A phenylalanine on a strand of the sulfurtransferase complex subunit TusB, from Gammaproteobacteria, lies beside a short helix and a long loop. Together they form the site of a designed nanobody. All structures and binding outcomes described here are computed predictions rather than measurements.

The target sequence: MGALHIVSRGGFAPSSLATCLRFLHPGDVLLLVDAAVEAAVHGSPGARQLAALPAGVTVRVLVSSLLEAGSAGRRLIKGAEFVDFDGFVDLADACTTSVSWG

The starting nanobody: EVQLQASGGGFVQPGGSLRLSCAASGSTANVYAIGWFRQAPGKEREFVSAITLDPSGTSYYADSVKGRFTISRDNSKNTVYLQMNSLRAEDTATYYCAPFYVGGYAYYYDYWGQGTQVTVSS

Folding the sequences together gives this model.
């Protein structure tokens, strides 16, 4: 498993997401939490950036953050999968390292 | 895989109440929560409310419905309810219930099934 990249802030340029994207390698996992879950919404500025992710980077969204943000009913980008807190812990254990952005 | 069936819609006057039901059958494995969503003609589908399936039963509400809608579940009937009070014209929509899957196979946004129509009009 590659590195776990945790992005917690939504935002605008320069954003934590935009910075994180420059350091992704194949096999890495991108986990969106808190305000950053908006990047998983289809048509958002963040989603357009995620459409160009390198092959082998997987996207995960913390489901409780999505529910709290009120974005759960909006269409999400293809390939994004929900994790709960236990799934987050499992990712942190499976990945070689964790990096927080934001 | 879980199958969800929404029902209980109807016509009501503003200020009225309805209770929607979401009956679950099949497996709830990897289902984190069951949620209610709505879509009015010409608008994007929006989140209304959700309840987690763990013993705590945590409830979530969109700001537009807080204080008016209450989500609950009845484990003996495998059913989630949405009690809608103080209904307004803007609550008119088709209401859907859907699972929030977690784990390696969680693809929820592809298919929503049939919904139940709620119409709030004078």
């Amino acid at each position: 498993m590659g590195a776990l990249h945790i992005v917690s802030r939504g935002g605008f340029a320069p954003s934590s997401l935009a910075t994180c994207l420059r350091f992704l390698h194949p096999g890495d996992v991108l986990l969106l939490v808190d305000a950053a879950v908006e990047a998983a919404v289809h048509g958002s500025p963040g989603a357009r950036q995620l459409a160009a992710l390198p092959a082998g980077v997987t996207v995960r969204v913390l489901v409780s953050s999505l529910l709290e943000a009120g974005s759960a009913g909006r269409r999400l980008i293809k390939g994004a999968e929900f994790v709960d807190f236990d799934g987050f812990v499992d990712l942190a254990d499976a990945c070689t390292t964790s990096v927080s952005w934001g | 895989e879980v199958q969800l069936q929404a029902s209980g819609g109807g016509f009501v006057q503003p200020g009225g109440s309805l209770r929607l039901s979401c009956a679950a059958s099949g497996s709830t494995a990897n289902v984190y929560a069951i949620g209610w969503f709505r879509q009015a003609p010409g608008k994007e589908r929006e989140f209304v409310s959700a309840i987690t399936l763990d013993p705590s039963g945590t409830s979530y509400y969109a700001d537009s419905v807080k204080g008016r809608f209450t989500i609950s579940r009845d484990n003996s009937k495998n059913t989630v309810y949405l009690q809608m009070n103080s209904l307004r014209a803007e609550d008119t929509a088709t209401y859907y219930c859907a699972p929030f899957y977690v784990g390696g196979y969680a693809y929820y946004y592809d298919y929503w099934g049939q919904g139940t129509q709620v119409t709030v009009s004078s």

Numbering runs sequentially along each chain, without antibody conventions. Residues numbered 63 to 84 below belong to the target, and all others to the binder.

That phenylalanine, Phe82, initially meets Phe100, Val102 and Tyr108 of the binder's CDR3 loop. Tyr32 in CDR1 rests on Val63 and Leu67 of the helix and on Asp84. Framework residues Phe37, Phe47 and Tyr60 cover the helix end and adjoining loop, while Glu44 forms a salt bridge with Arg74. This design is the first running best.

The first candidate, Tyr101→Gly + Val102→Thr, leaves predicted binding about level and is not kept. Position 101 only grazes Phe82, with or without its ring. The more polar threonine gives up valine's packing on Val63, Phe82, Val83 and Asp84, but the pose shifts, and new contacts such as Tyr109 on Arg75 may compensate.

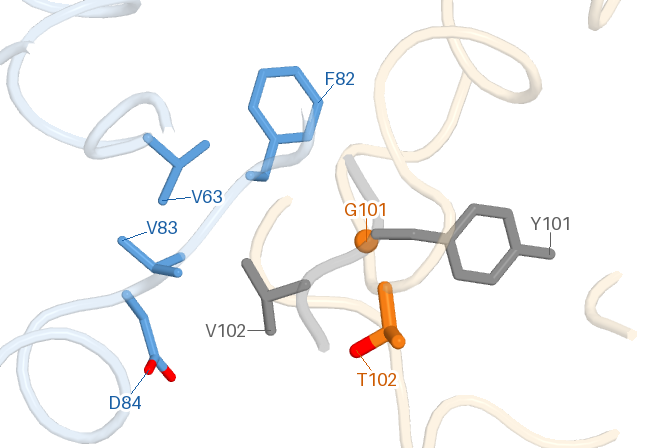
Tyr101→Gly + Val102→Thr near Val63, Phe82, Val83 and Asp84, with old side chains gray, new ones orange and target residues blue. Each close-up shows one of several predicted models, with close polar atoms joined by dashes; only those that persist from model to model count as bonds in the text.

Phe100→Leu + Tyr101→Phe also makes little predicted difference and is set aside. Leucine loses Ala72 but still packs on Val63, Leu67 and Phe82, suggesting that an aliphatic side chain can serve this hydrophobic patch. Phe101 remains peripheral.

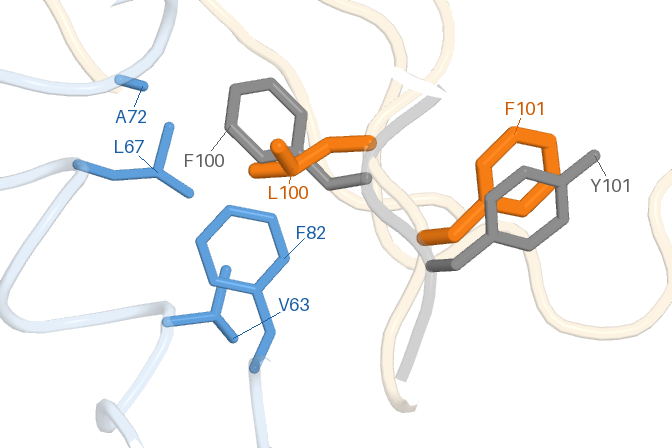
Phe100→Leu + Tyr101→Phe near Val63, Leu67, Ala72 and Phe82.

Tyr32→Trp + Tyr107→Leu brings a large predicted loss. The candidate has no reliable pose, so new contacts cannot be read. Tyr107 had no stable contact, whereas Tyr32 lay against Val63, Leu67 and Asp84, making the bulkier tryptophan the likelier, though unproven, cause.

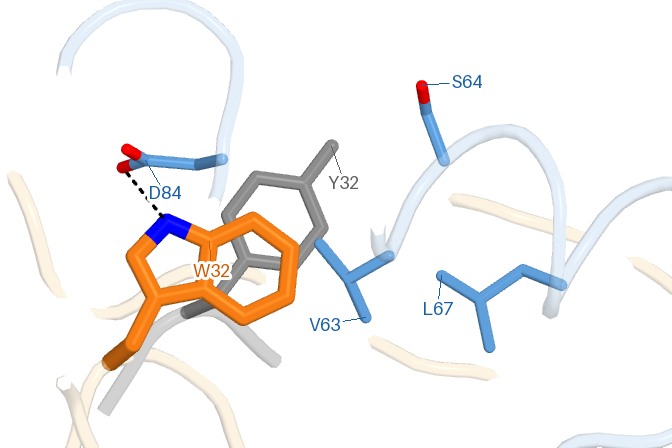
Tyr32→Trp beside Val63, Ser64, Leu67 and Asp84.

With Tyr32→Trp + Tyr101→Arg, the modelled interface deteriorates sharply. Again the placement is uncertain. Tryptophan is common to both failures, which strengthens the suspicion that it fits poorly against the helix, although arginine may contribute.

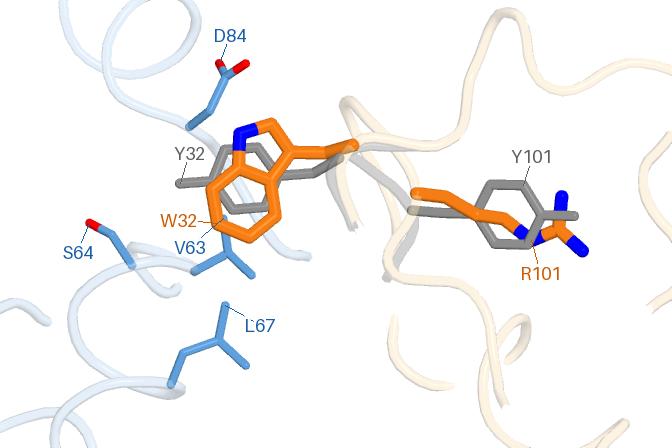
Tyr32→Trp + Tyr101→Arg, laid onto the earlier pose, near Val63, Ser64, Leu67 and Asp84.

Tyr101→Arg + Gly103→Ser is predicted to impair binding and is dropped. Both positions lose their faint touch on Phe82. The binder shifts, with Tyr60 reaching Ser64 while Tyr32 leaves Asp84. Glycine may allow a backbone shape that serine resists, but the changes cannot be separated.

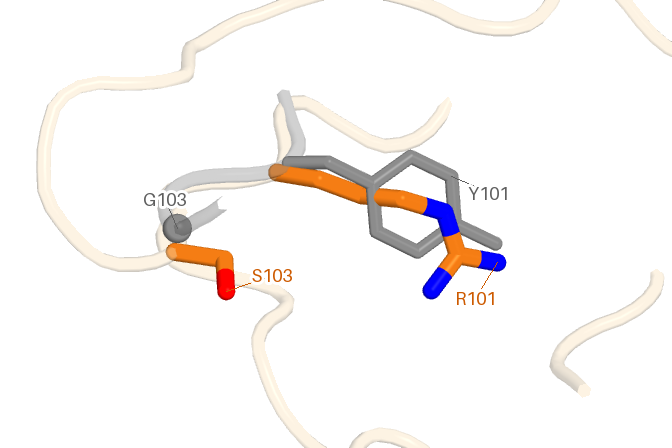
Tyr101→Arg + Gly103→Ser, with the old binder laid onto the new pose.

Val102→Tyr alone is predicted to bind far more weakly. Valine sat among Val63, Phe82, Val83 and Asp84, and with tyrosine no dependable pose emerges. Since the valine-sized threonine was tolerated, the ring is probably too large.

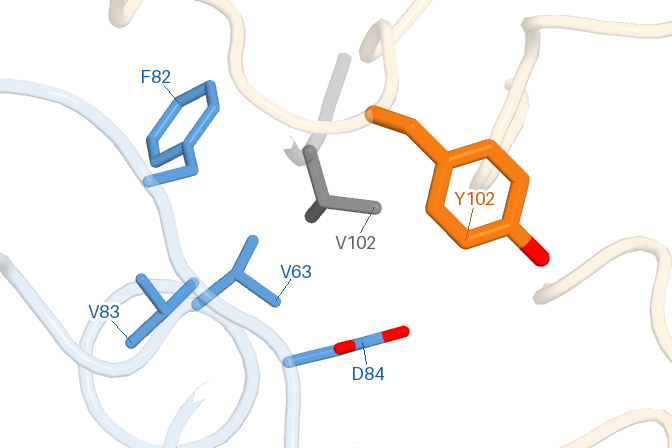
Val102→Tyr among Val63, Phe82, Val83 and Asp84.

For Tyr32→Arg + Val102→Ile, the predicted loss is again severe. The model cannot settle on a placement. Both original residues packed on Val63 and Asp84, and either a charge beside the hydrophobic helix face or extra bulk at 102 could be responsible.

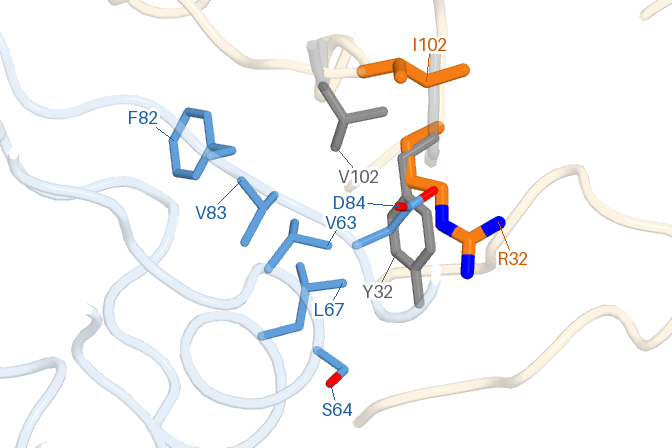
Tyr32→Arg + Val102→Ile near Val63, Leu67, Phe82 and Asp84.

Gly104→Ser + Ala106→Asp gives a predicted gain and becomes the running best. The new residues only brush Glu81 and Ala80, respectively, much as before. However, Gly103 now forms a backbone-to-backbone hydrogen bond with Phe82, and Tyr109 packs on Arg75. The pair may help CDR3 settle along the target's strand.

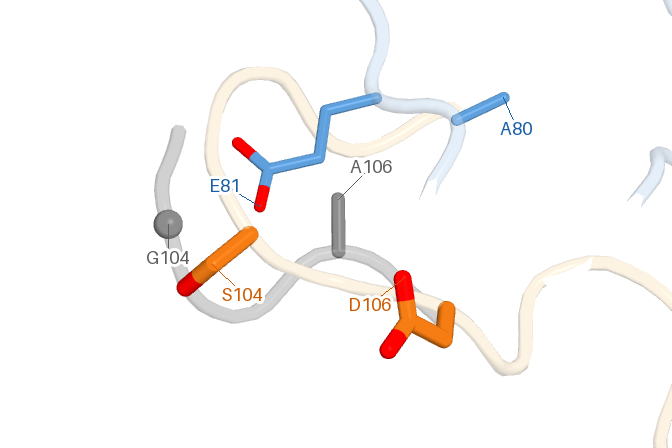
Gly104→Ser + Ala106→Asp near Ala80 and Glu81, with the old binder laid onto the new pose.

Asp106→Leu is neutral in the prediction, so aspartate stays. Leucine loses the light touch on Ala80, while Val102 gains packing on Phe82. The negative charge appears dispensable at this stage.

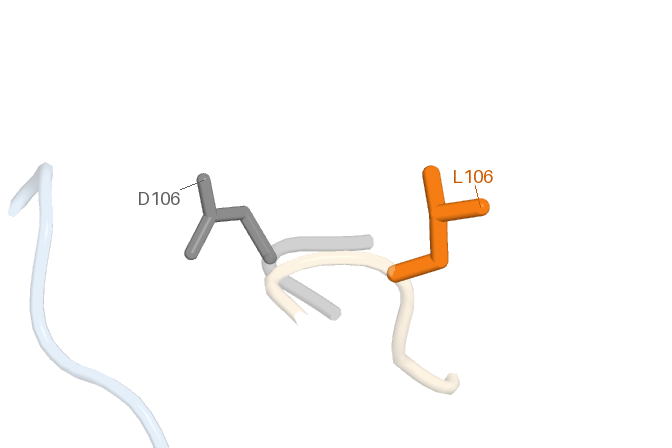
Asp106→Leu, with the old binder laid onto the new pose.

With Phe100→Tyr + Tyr101→Lys, the modelled interface improves, and both changes are carried forward. Tyr100 keeps Val63, Leu67 and Phe82 but no longer packs on Ala72, and Lys101 merely skims Phe82. Tyr105 gains Gly79, while Phe47 and Ala50 withdraw from Leu67. Tyrosine adds a hydrogen-bonding group without sacrificing the ring, though neither change can be credited alone.

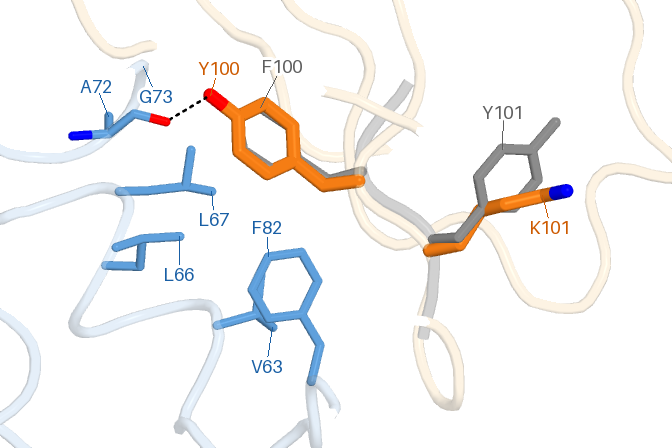
Phe100→Tyr + Tyr101→Lys near Val63, Leu67, Ala72 and Phe82.

Tyr100→Gly + Ser104→Lys is predicted to impair binding greatly. Glycine abandons Val63, Leu67 and Phe82, presumably leaving a hollow over the hydrophobic patch. Lys104 packs on Glu81 but lacks the backbone hydrogen bond to Phe82 that Ser104 makes in the running best. Either loss could matter.

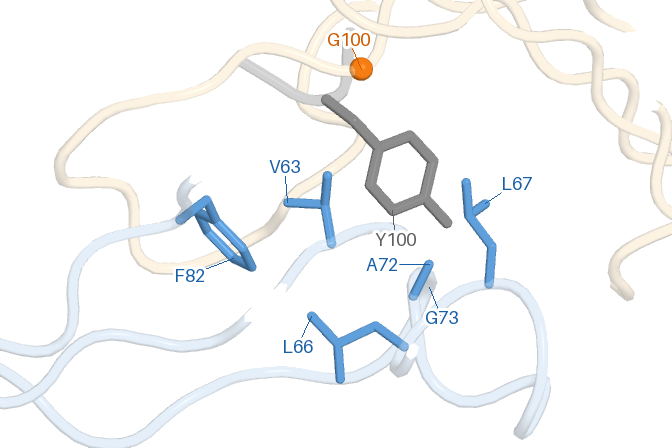
Tyr100→Gly beside Val63, Leu67, Ala72 and Phe82.

Tyr108→Met is predicted to bind more weakly and is not adopted. Tyrosine packs on Leu66, Gly73 and Phe82 and hydrogen-bonds to the Arg74 backbone, whereas methionine retains only Phe82. Hydrophobicity alone seems insufficient where the target's loop offers polar backbone groups.

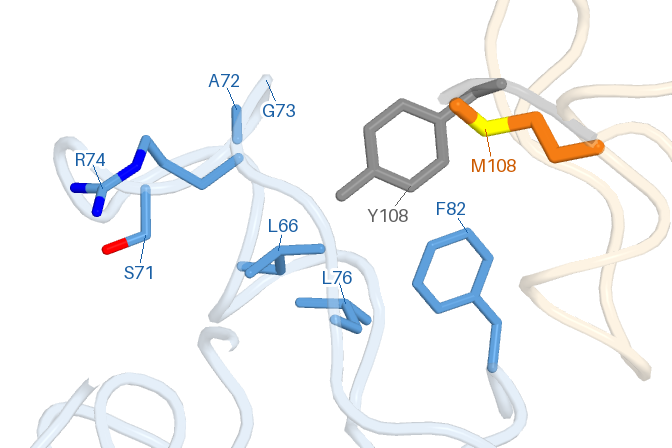
Tyr108→Met near Leu66, Gly73, Arg74 and Phe82.

Tyr32→Asn produces a steep predicted loss. Tyrosine's packing on Val63, Ser64, Leu67 and Asp84 gives way to an uncertain pose. This single change isolates position 32 and suggests that a short polar side chain cannot replace the ring.

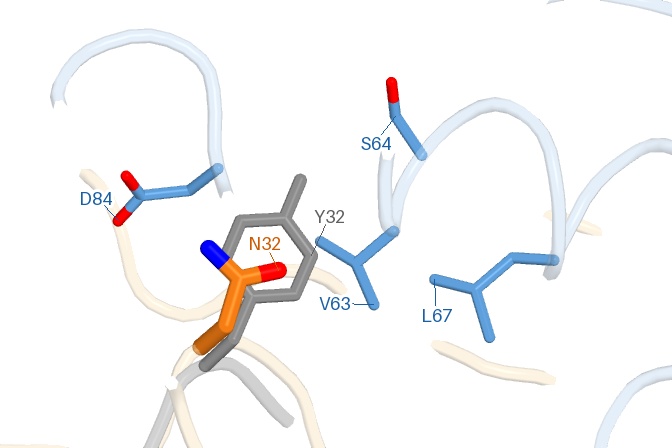
Tyr32→Asn beside Val63, Ser64, Leu67 and Asp84.

Tyr107→Ser is predicted to improve binding and joins the running best. Tyrosine had no lasting contact, and serine scarcely reaches Phe82. Its neighbours gain instead: Tyr105 packs on Ile77 while leaving Glu81, and Asp106 packs on Leu76 and hydrogen-bonds to its backbone. Removing the ring may let CDR3 lie closer to the target's loop.

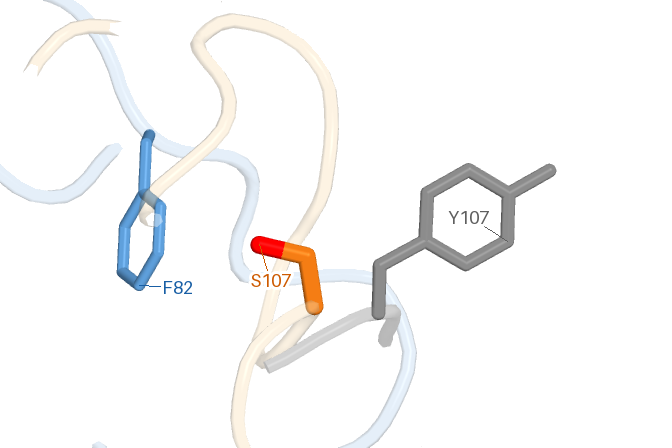
Tyr107→Ser near Phe82.

Under Lys101→Leu the modelled interface deteriorates, so lysine remains. Both side chains hardly meet Phe82, yet Tyr100 loses a hydrogen bond it has been making to the Ala72 backbone, and Tyr105 leaves Ile77. The effect looks indirect, and position 101's own contacts do not explain it.

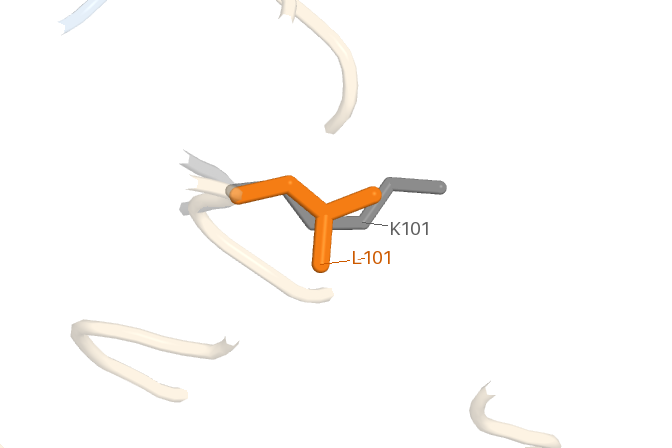
Lys101→Leu in the binder's CDR3.

Tyr105→Gly leaves the prediction essentially unchanged and is not retained. Packing along Ile77, Lys78, Gly79 and Ala80 is replaced by glancing contact with Ala80, Glu81 and Phe82. A broad contact can apparently contribute little on balance.

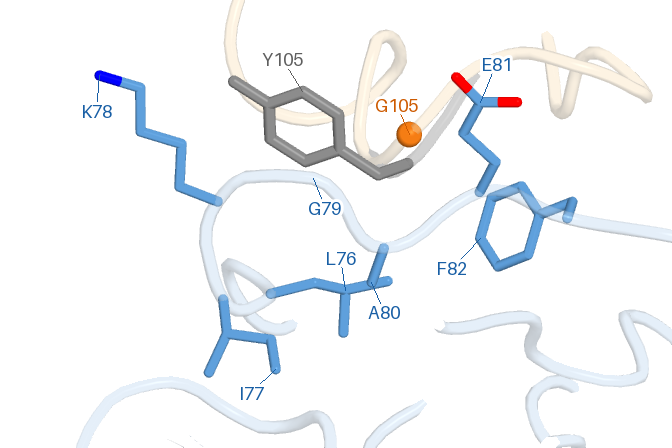
Tyr105→Gly beside the target stretch from Leu76 to Phe82.

A large predicted loss follows Tyr32→Ser + Tyr108→Ala. Ser32 keeps Asp84 but releases Val63 and Leu67. Ala108 forfeits the packing on Leu66, Ala72, Gly73 and Phe82, along with the hydrogen bond to Arg74. Both positions have proved sensitive individually, so both may contribute.

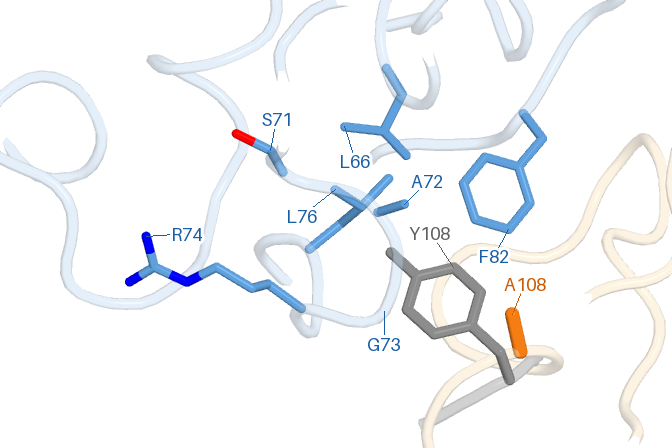
Tyr108→Ala near Leu66, Ala72, Gly73, Arg74 and Phe82.

The reversion Ser104→Gly is predicted to impair binding, and serine stays. The backbone hydrogen bond with Phe82 survives, though Tyr105 slips off Ile77. Serine's advantage may lie in restraining CDR3, since glycine makes a backbone more flexible.

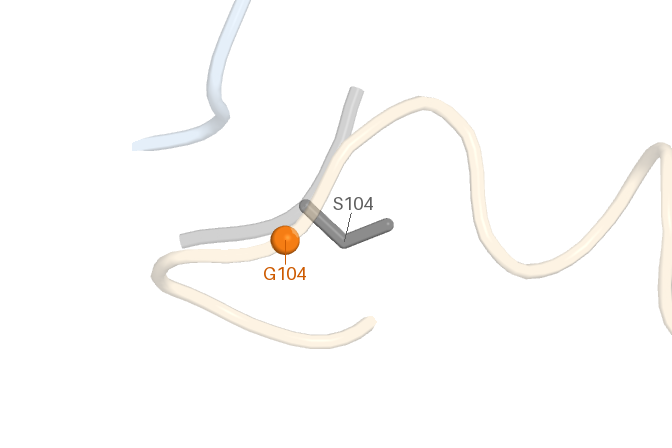
Ser104→Gly in the binder's CDR3.

Lys101→Ile + Tyr108→Arg yields no clear predicted gain or loss, and the running best stands. Ile101 stays marginal to Phe82. Arg108 loses packing on Leu66, Ala72 and Gly73, but keeps Phe82 and hydrogen-bonds to the Ala72 and Arg74 backbones. Arginine may thus supply the polar reach that methionine lacks, although the paired change clouds the comparison.

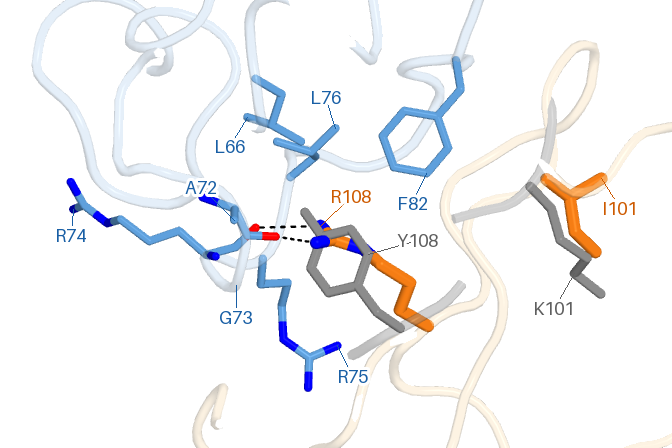
Lys101→Ile + Tyr108→Arg near Leu66, Ala72, Arg74 and Phe82.

The best design overall carries Phe100→Tyr + Tyr101→Lys + Gly104→Ser + Ala106→Asp + Tyr107→Ser. It is predicted to bind far more tightly than the starting nanobody, with a confidently modelled interface.

Its sequence: EVQLQASGGGFVQPGGSLRLSCAASGSTANVYAIGWFRQAPGKEREFVSAITLDPSGTSYYADSVKGRFTISRDNSKNTVYLQMNSLRAEDTATYYCAPYKVGSYDSYYDYWGQGTQVTVSS

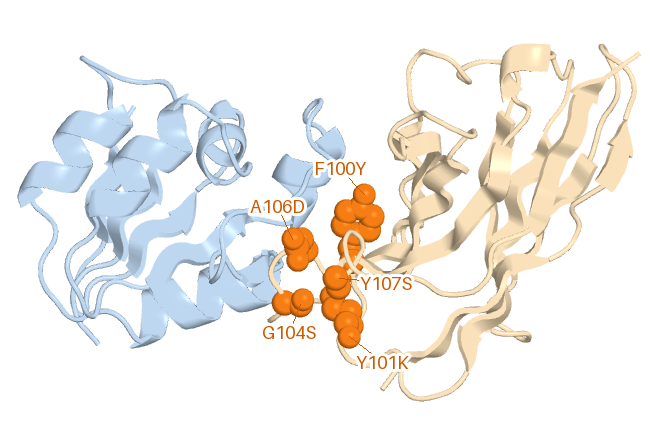
The final complex, with the target pale blue, the binder pale orange and the changed side chains as orange spheres.

The predictions favor a binder that covers the hydrophobic patch of Val63, Leu67 and Phe82 while hydrogen-bonding to the backbone around it. Tyrosine is preferred at 32, where every candidate with a replacement fares much worse. Position 100 suits a substantial hydrophobic side chain, with tyrosine also able to bond to Ala72. Position 108 appears to need both packing on Phe82 and a hydrogen-bond donor that reaches the Arg74 backbone, as tyrosine and perhaps arginine provide.

Between these anchors, the predictions favor a compact residue at 102, and Gly103 and Ser104 pairing their backbones with Phe82. Lysine outperforms leucine at 101, and serine outperforms tyrosine at 107, apparently through indirect effects. Asp106 and Asp110 form salt bridges with Arg75 in the final model, though their worth there is untested, and the ring at 105 is optional. The changes to avoid are replacing Tyr32, placing a large ring at 102, and stripping away the bulk at 100 or the polar reach at 108.